# Design review: a nanobody against a RelE/ParE family toxin

The starting design was a nanobody that sat against the strands of its target, a Streptomycetaceae RelE/ParE family toxin from a type II toxin-antitoxin system. Every structure and binding judgment here came from computation, not experiment.

Target sequence: MSDSWTWEYDPGRENVVGGLPPHVVAAVEHAASQLTELGRDAHEVGTGGRLRVVPVDAGAMVWFLPVETQRLIVIVRVVWAG

Starting nanobody: QVQLQESGGGLVQPGGSLRLSCAASGDTLSIYDVGWYRQAPGHQRELVAVKDRDGLEFYTESVKGRFTISRDNARKMVYLQMNSLKPEDTAVYYCNAFRVTPGSRYVERDDYWGQGTQVTVSS

Co-folded model of the target and the binder:
Amino acid sequence: MSDSWTWEYDPGRENVVGGLPPHVVAAVEHAASQLTELGRDAHEVGTGGRLRVVPVDAGAMVWFLPVETQRLIVIVRVVWAG
Amino acid sequence: QVQLQESGGGLVQPGGSLRLSCAASGDTLSIYDVGWYRQAPGHQRELVAVKDRDGLEFYTESVKGRFTISRDNARKMVYLQMNSLKPEDTAVYYCNAFRVTPGSRYVERDDYWGQGTQVTVSS
Repeated sequence: MSDSWTWEYDPGRENVVGGLPPHVVAAVEHAASQLTELGRDAHEVGTGGRLRVVPVDAGAMVWFLPVETQRLIVIVRVVWAG
Repeated sequence: QVQLQESGGGLVQPGGSLRLSCAASGDTLSIYDVGWYRQAPGHQRELVAVKDRDGLEFYTESVKGRFTISRDNARKMVYLQMNSLKPEDTAVYYCNAFRVTPGSRYVERDDYWGQGTQVTVSS
């Protein structure tokens, strides 16, 4: 039985990262996995209020929402500069 | 809910400037992250600039140093100052207001778009 945090895209993977190069998607998903390792401390990462914004490798910015009651990191928007 | 209406587009020569405006009505603008996107014919809509509610700004590489996003929450306005315009900037420009909050099941997503304003850069 796991009490660990998980992550997912909202509304879905295609909606959030569709059309981005594979290396950008890999950087986003790596960052998402790292955020789950922080658990509730993910709310202190990056900037903003409850909706957090963090730069990730490959020149992307990621918006995410930690949902503590669900132990869930939700990736809601990705913007790539390249 | 918020309704967005862009204005200020038009025809301009290369090297010229334009200022786009986006008027918001409905909800208080200060609770949203705001942005500008553009779409040229035959292309996907792409990011131009985002300004979150705390003032963090992000620009696509091709417009850095030339474009500036700003917002006036009291007047419910979002702006895009576009300088040193190039033919490659020709597109329909869209204003965006975005917000995500925890909901009863998961998250609630508010994502509002204007109808767009045409910018054409040609000699």

Numbering is sequential along each chain, and residues belong to the nanobody unless assigned to the toxin. In CDR1, Asp33 hydrogen-bonded to toxin Trp63, while Phe58 in CDR2 covered toxin Met61, Val79 and Ala81. CDR3 lay across toxin Leu51, Leu65 and Val76 and reached an acidic edge at toxin Glu8 and Asp10. Tyr37, Asn96, Phe98 and Asp111 surrounded toxin Arg77.

Each variant was compared with its parent, the best design up to that point.

## The aromatic contacts

Variant 1, with p.Phe98Asp, p.Val100Trp and p.Tyr106Asn, underperformed in silico. In the parent, these CDR3 side chains had rested on toxin Glu8, Leu51, Leu72, Val76 and Arg77. The variant could not be placed reliably, so disturbed nonpolar packing was only a plausible cause.

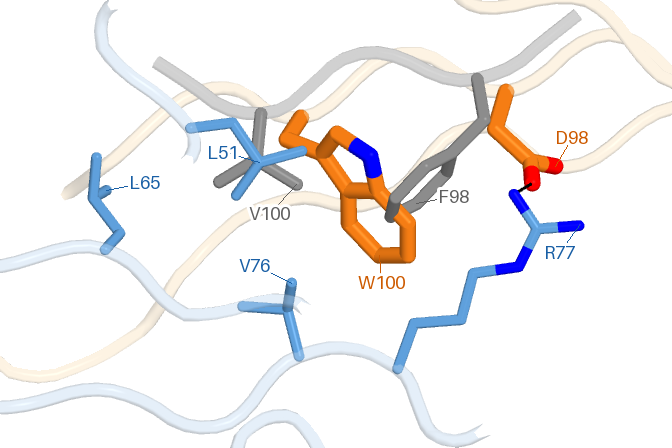
The changes p.Val100Trp and p.Phe98Asp near toxin Leu51, Val76 and Arg77, with old side chains gray, new ones orange and toxin residues blue. These views use one predicted model apiece and draw its polar contacts as dashes; the discussion ignores those that don't recur across predictions.

Variant 2 paired p.Phe58Met with p.Phe98Asn and was predicted to bind much more tightly, becoming the parent. Flexible Met58 kept toxin Met61 and Ala81 as partners and traded toxin Val79 for Gly59 and Ala60. Asn98 left toxin Val76 but hydrogen-bonded to toxin Arg77, which gained a salt bridge to Asp33 and lost its bonds to Tyr37 and Asn96. Either change could have driven the gain.

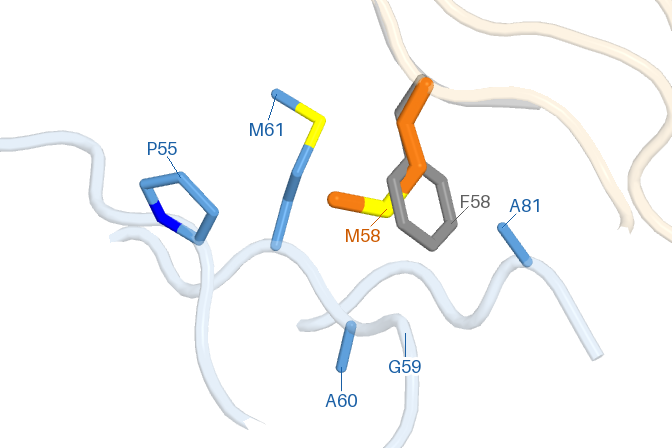
The change p.Phe58Met beside toxin Gly59, Ala60, Met61 and Ala81, with the old binder laid onto the new pose.

## CDR2 and the CDR3 contacts at the acidic edge

In variant 3, p.Asp52His, p.Ser104Asn and p.Arg109Leu were predicted to be severely damaging. Asp52 had only grazed the toxin and Ser104 had no stable partner, whereas Arg109 had formed a salt bridge with toxin Asp10 and bonded to the backbone of toxin Asp10 and Val76. That made position 109 the main suspect, although no dependable pose emerged.

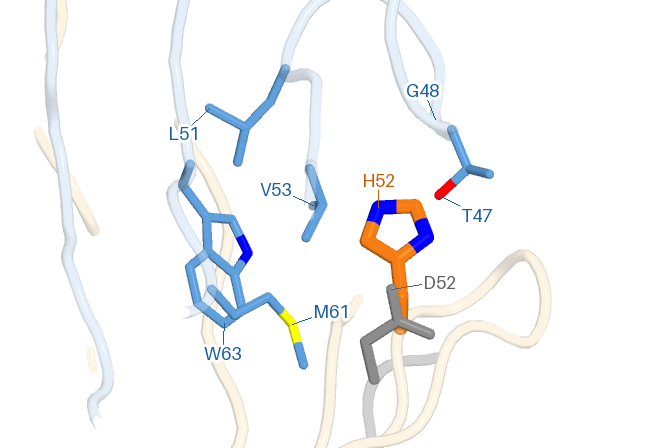
The change p.Asp52His near toxin Thr47, Val53 and Met61.

Variant 4 combined p.Arg53Leu, p.Leu56Val and p.Asn98Gln and underperformed by a wide margin in silico. Leu56 had packed against toxin Pro55 and Met61, but the shorter valine merely brushed toxin Thr47. Gln98 lost the hydrogen bond to toxin Arg77, and Leu53 lost a faint contact with toxin Leu51. Side-chain length may have mattered even where chemistry was conserved.

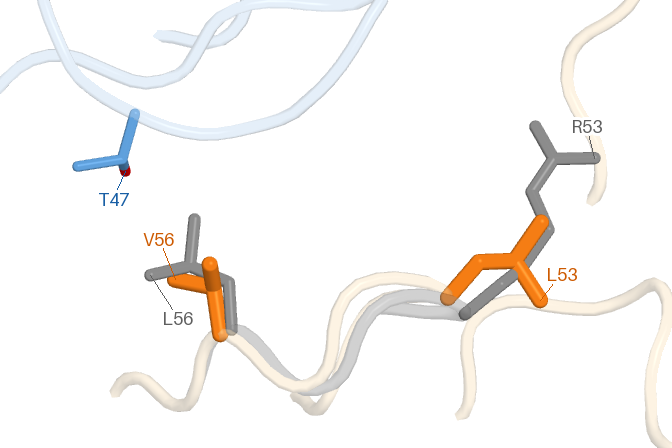
The changes p.Leu56Val and p.Arg53Leu with toxin Thr47, the old binder superimposed on the new pose.

With p.Asn98Tyr, p.Val107Leu and p.Arg109Glu, variant 5 was predicted to bind far more weakly. Tyr98 added packing on toxin Trp63, and Leu107 spread from toxin Val76 onto Asp10, Leu65 and Val74. However, Glu109 lost arginine's polar bonds, and the Asp33 salt bridge disappeared. A negative charge near toxin Asp10 may have added to the cost.

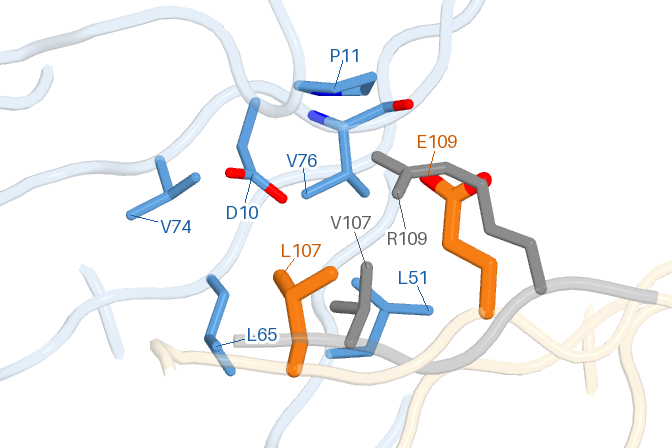
The changes p.Val107Leu and p.Arg109Glu among toxin Asp10, Pro11, Leu65, Val74 and Val76.

Variant 6 carried p.Arg109Leu alone, which was predicted to impair binding greatly. No trustworthy arrangement was found. Leucine can form neither side-chain hydrogen bonds nor salt bridges, so this parent probably depended on arginine's links to toxin Asp10 and Val76.

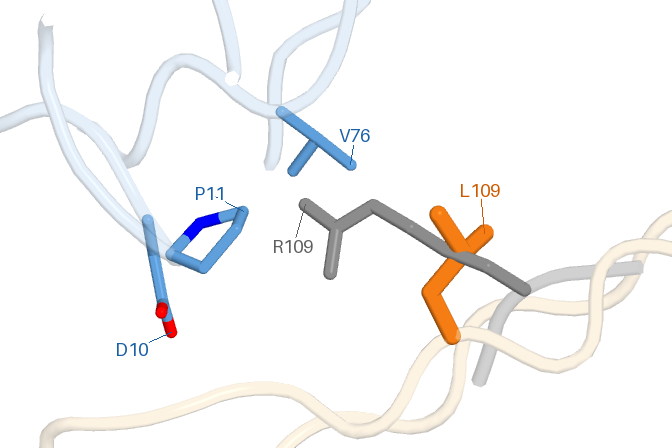
The change p.Arg109Leu beside toxin Asp10, Pro11 and Val76.

## Around the toxin loop from Thr47 to Leu51

Variant 7, with p.Asp52His and p.Val100Glu, underperformed in silico. His52 packed against toxin Thr47 and Val53, and Asp54 gained hydrogen bonds to the loop. Glu100 kept toxin Arg77 but lost valine's contacts with toxin Leu51 and Val76, while Asn98 and Pro102 also lost packing. The CDR3 losses seemingly outweighed the CDR2 gains.

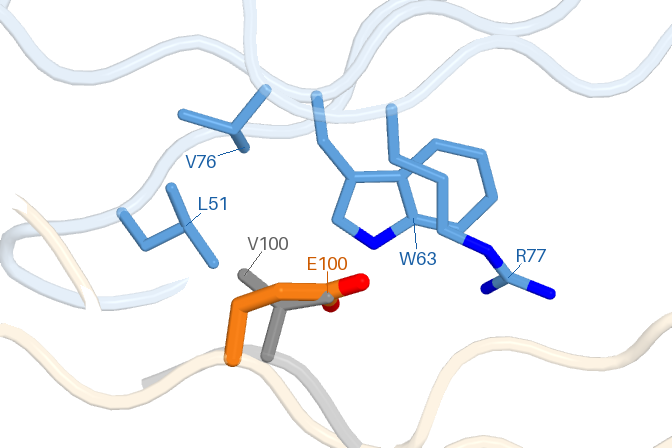
The change p.Val100Glu near toxin Leu51, Val76 and Arg77.

The changes in variant 8, p.Asp52Trp and p.Val107Ser, were predicted to be highly damaging. Serine removed a nonpolar side chain that had touched toxin Val76, and tryptophan may have crowded the loop. The pose was too uncertain to confirm either explanation.

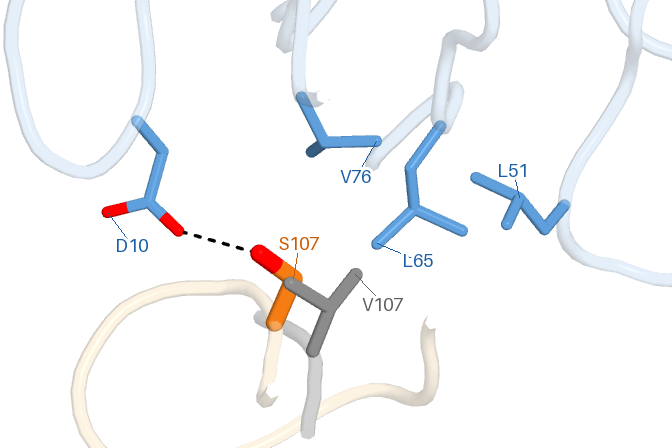
The change p.Val107Ser near toxin Asp10, Leu65 and Val76.

Variant 9 introduced p.Asp52Tyr, p.Pro102Arg and p.Tyr106Phe and was predicted to bind much more weakly. Pro102 had lain against toxin Arg50 and Leu51, where another arginine might be repelled. Phenylalanine lacked the hydroxyl of Tyr106, which had hydrogen-bonded to toxin Glu8. The new contacts could not be established.

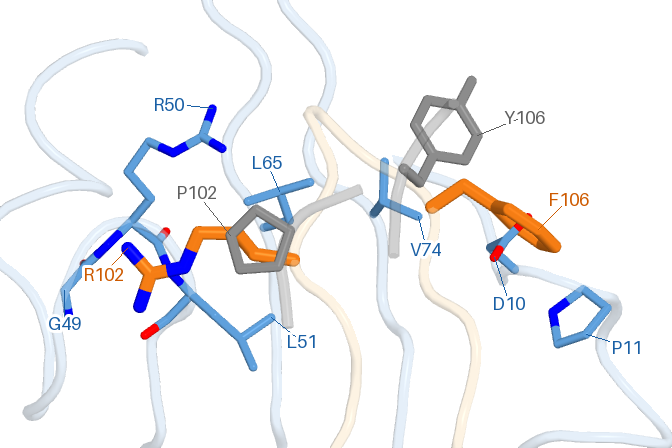
The changes p.Tyr106Phe and p.Pro102Arg near toxin Asp10, Arg50 and Leu51, with the variant laid onto the parent's pose.

In variant 10, p.Asp54Phe was predicted to be tolerated, leaving binding about level, and the parent was retained. Aspartate had skimmed toxin Thr47 and Gly48. The ring settled on toxin Gly48, apparently adding little.

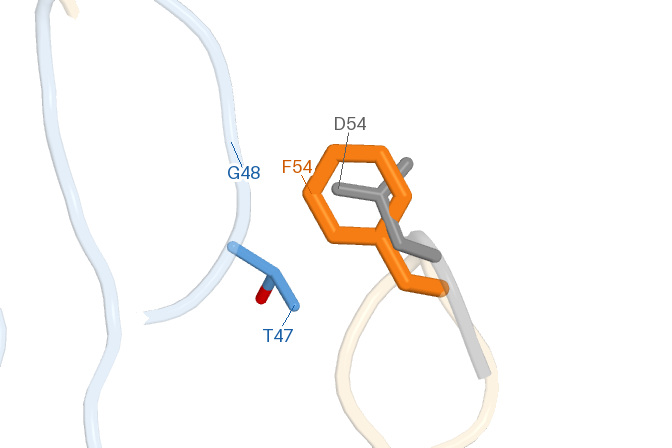
The change p.Asp54Phe beside toxin Thr47 and Gly48.

## The strand face at toxin Met61, Trp63 and Arg77

Variant 11, with p.Met58Gly and p.Asn98Gly, underperformed heavily in silico and yielded no credible pose. The deleted side chains had engaged the toxin's Met61 patch and Arg77. Lost contact and added backbone flexibility were both likely costs.

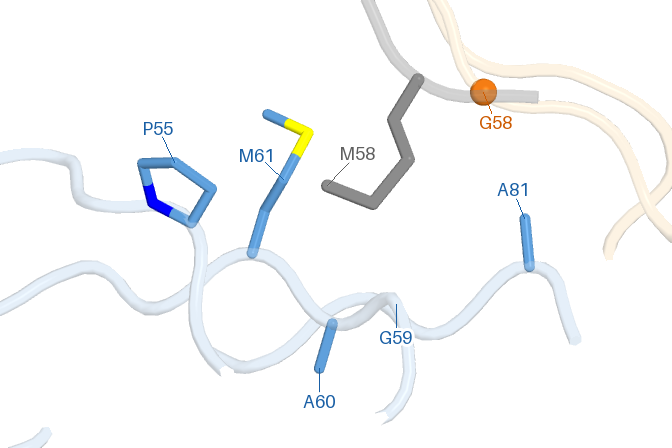
The change p.Met58Gly near toxin Ala60, Met61 and Ala81.

Variant 12, with p.Asn98Phe, p.Val100Glu and p.Arg109Leu, far outperformed the parent in silico and replaced it. The restored Phe98 exchanged a hydrogen bond to toxin Arg77 for packing across toxin Trp63 and Arg77. Glu100 retained only toxin Leu51, and Leu109 gave up arginine's polar bonds to lie against toxin Val76 and Arg77. Val50 gained contact with toxin Trp63, and Asp52 bonded to toxin Thr47.

Leu109 alone had been predicted to be very damaging, so its effect depended on its neighbours. Phe98 may have supplied a nonpolar setting that suited leucine, but no variant separated that effect from Glu100.

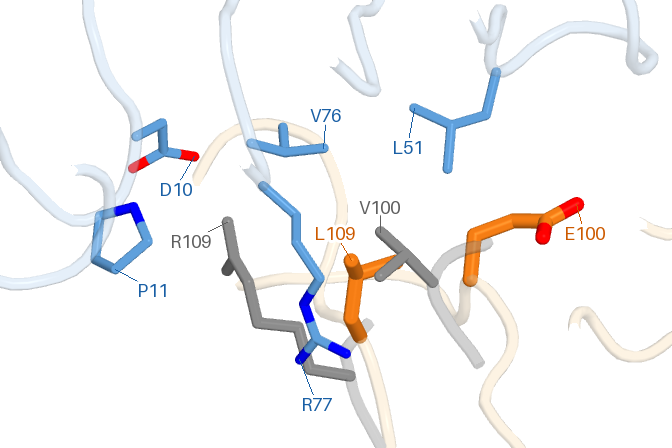
The changes p.Arg109Leu and p.Val100Glu among toxin Asp10, Leu51, Val76 and Arg77.

In variant 13, p.Asp52Arg, p.Phe98Leu and p.Arg105Met were predicted to impair binding sharply. Arg52 kept the bond to toxin Thr47, Leu98 kept toxin Trp63 and Arg77, and both added packing. Met105 could not maintain arginine's salt bridges with toxin Glu8 and Asp10, a plausible but unisolated cause.

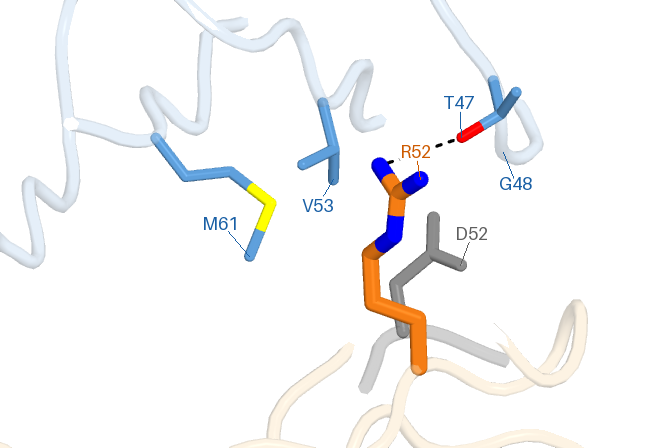
The change p.Asp52Arg beside toxin Thr47, Val53 and Met61.

Variant 14 paired p.Asp33Tyr with p.Phe98Gln and was predicted to bind more weakly. Tyr33 reached toxin Arg77 and Val79 but lost the hydrogen bond to toxin Trp63. Gln98 scarcely met toxin Arg77, and both it and Val50 lost toxin Trp63. Thinner packing there, and a lost bridge between Arg105 and toxin Asp10, may have outweighed the gains.

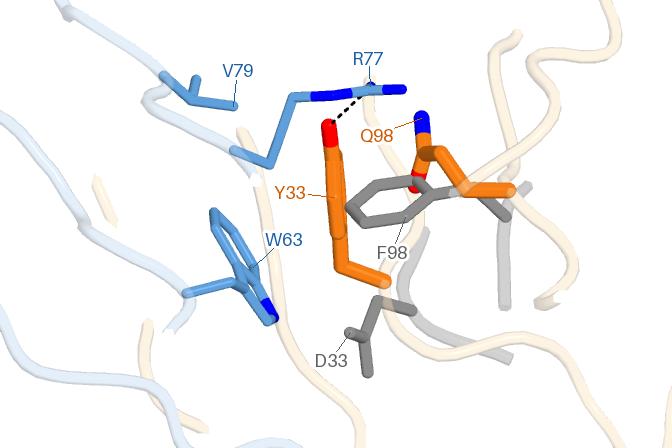
The changes p.Asp33Tyr and p.Phe98Gln beside toxin Trp63, Arg77 and Val79.

## The flanks at toxin Thr47 and Asp10

Variant 15 carried only p.Asp52His, which was predicted to be advantageous and was carried forward. Histidine replaced aspartate's hydrogen bond to toxin Thr47 with packing on toxin Thr47 and Val53. Asp54 now bonded to that threonine, and Leu56 packed against it. The compact ring probably filled the site better while its neighbour met the polar need.

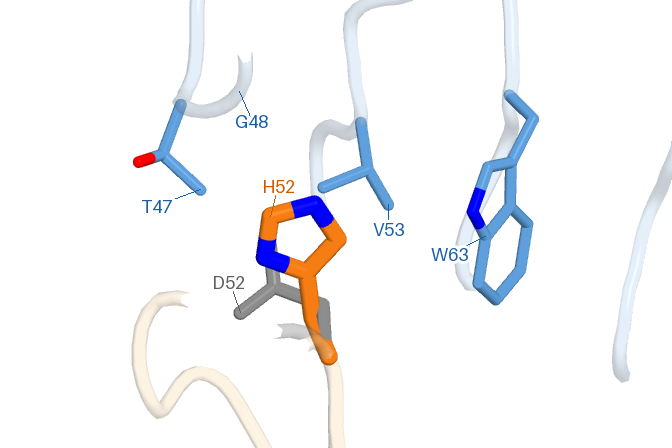
The change p.Asp52His beside toxin Thr47, Gly48 and Val53.

Variant 16 combined p.Asp54Thr, p.Tyr59Ile and p.Tyr106Leu and underperformed badly in silico. Thr54 kept the bond to toxin Thr47 but lost packing there and the bond to the toxin's Gly48 backbone. Position 59 remained marginal. Tyr106 had covered toxin Asp10, Val67, Leu72 and Val74, whereas leucine only grazed toxin Arg50. Arg105 also lost its salt bridges, suggesting that the ring had helped position this stretch of CDR3.

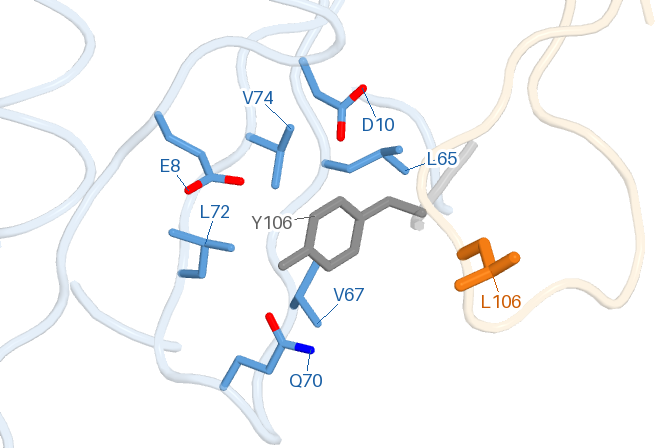
The change p.Tyr106Leu near toxin Glu8, Asp10, Val67, Leu72 and Val74.

## The whole interface

Variant 15 was the best design overall and was predicted to bind far more tightly than the start. Its net changes were p.Asp52His, p.Phe58Met, p.Val100Glu and p.Arg109Leu.

Final nanobody: QVQLQESGGGLVQPGGSLRLSCAASGDTLSIYDVGWYRQAPGHQRELVAVKHRDGLEMYTESVKGRFTISRDNARKMVYLQMNSLKPEDTAVYYCNAFRETPGSRYVELDDYWGQGTQVTVSS

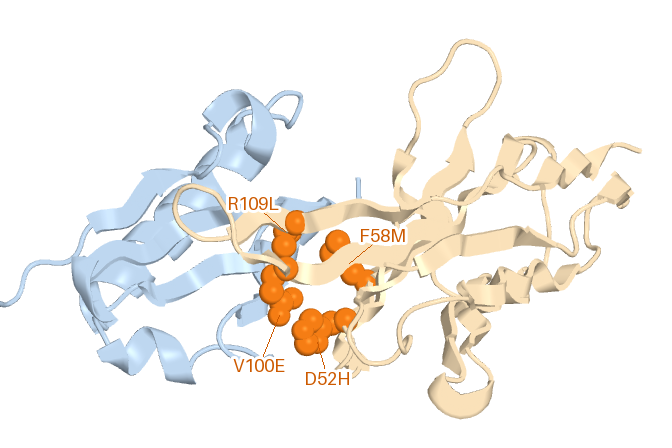
The final complex, with the toxin pale blue, the nanobody pale orange and side chains that differ from the start as orange spheres.

The predictions favored nonpolar cover over the strands: Phe98 on toxin Trp63 and Arg77, Leu109 on toxin Val76, and Val50, Leu56 and Met58 around toxin Met61. Polar partners completed this centre, with Asp33 bonded to toxin Trp63 and Asp111, never varied, paired with toxin Arg77. One flank favored a compact ring, His52, the only change predicted to improve binding in isolation. The other favored positive Arg105 against the acidic edge, with aromatic Tyr106 beside it.

The predictions disfavored replacing Arg109 with leucine while Asn98 and Val100 remained. More tentatively, because these changes came in combinations, they argued against tryptophan, tyrosine or arginine at 52, shorter side chains at 56 and 58, aspartate, glutamine or glycine at 98, glutamate at 109, and the loss of Arg105 or Tyr106.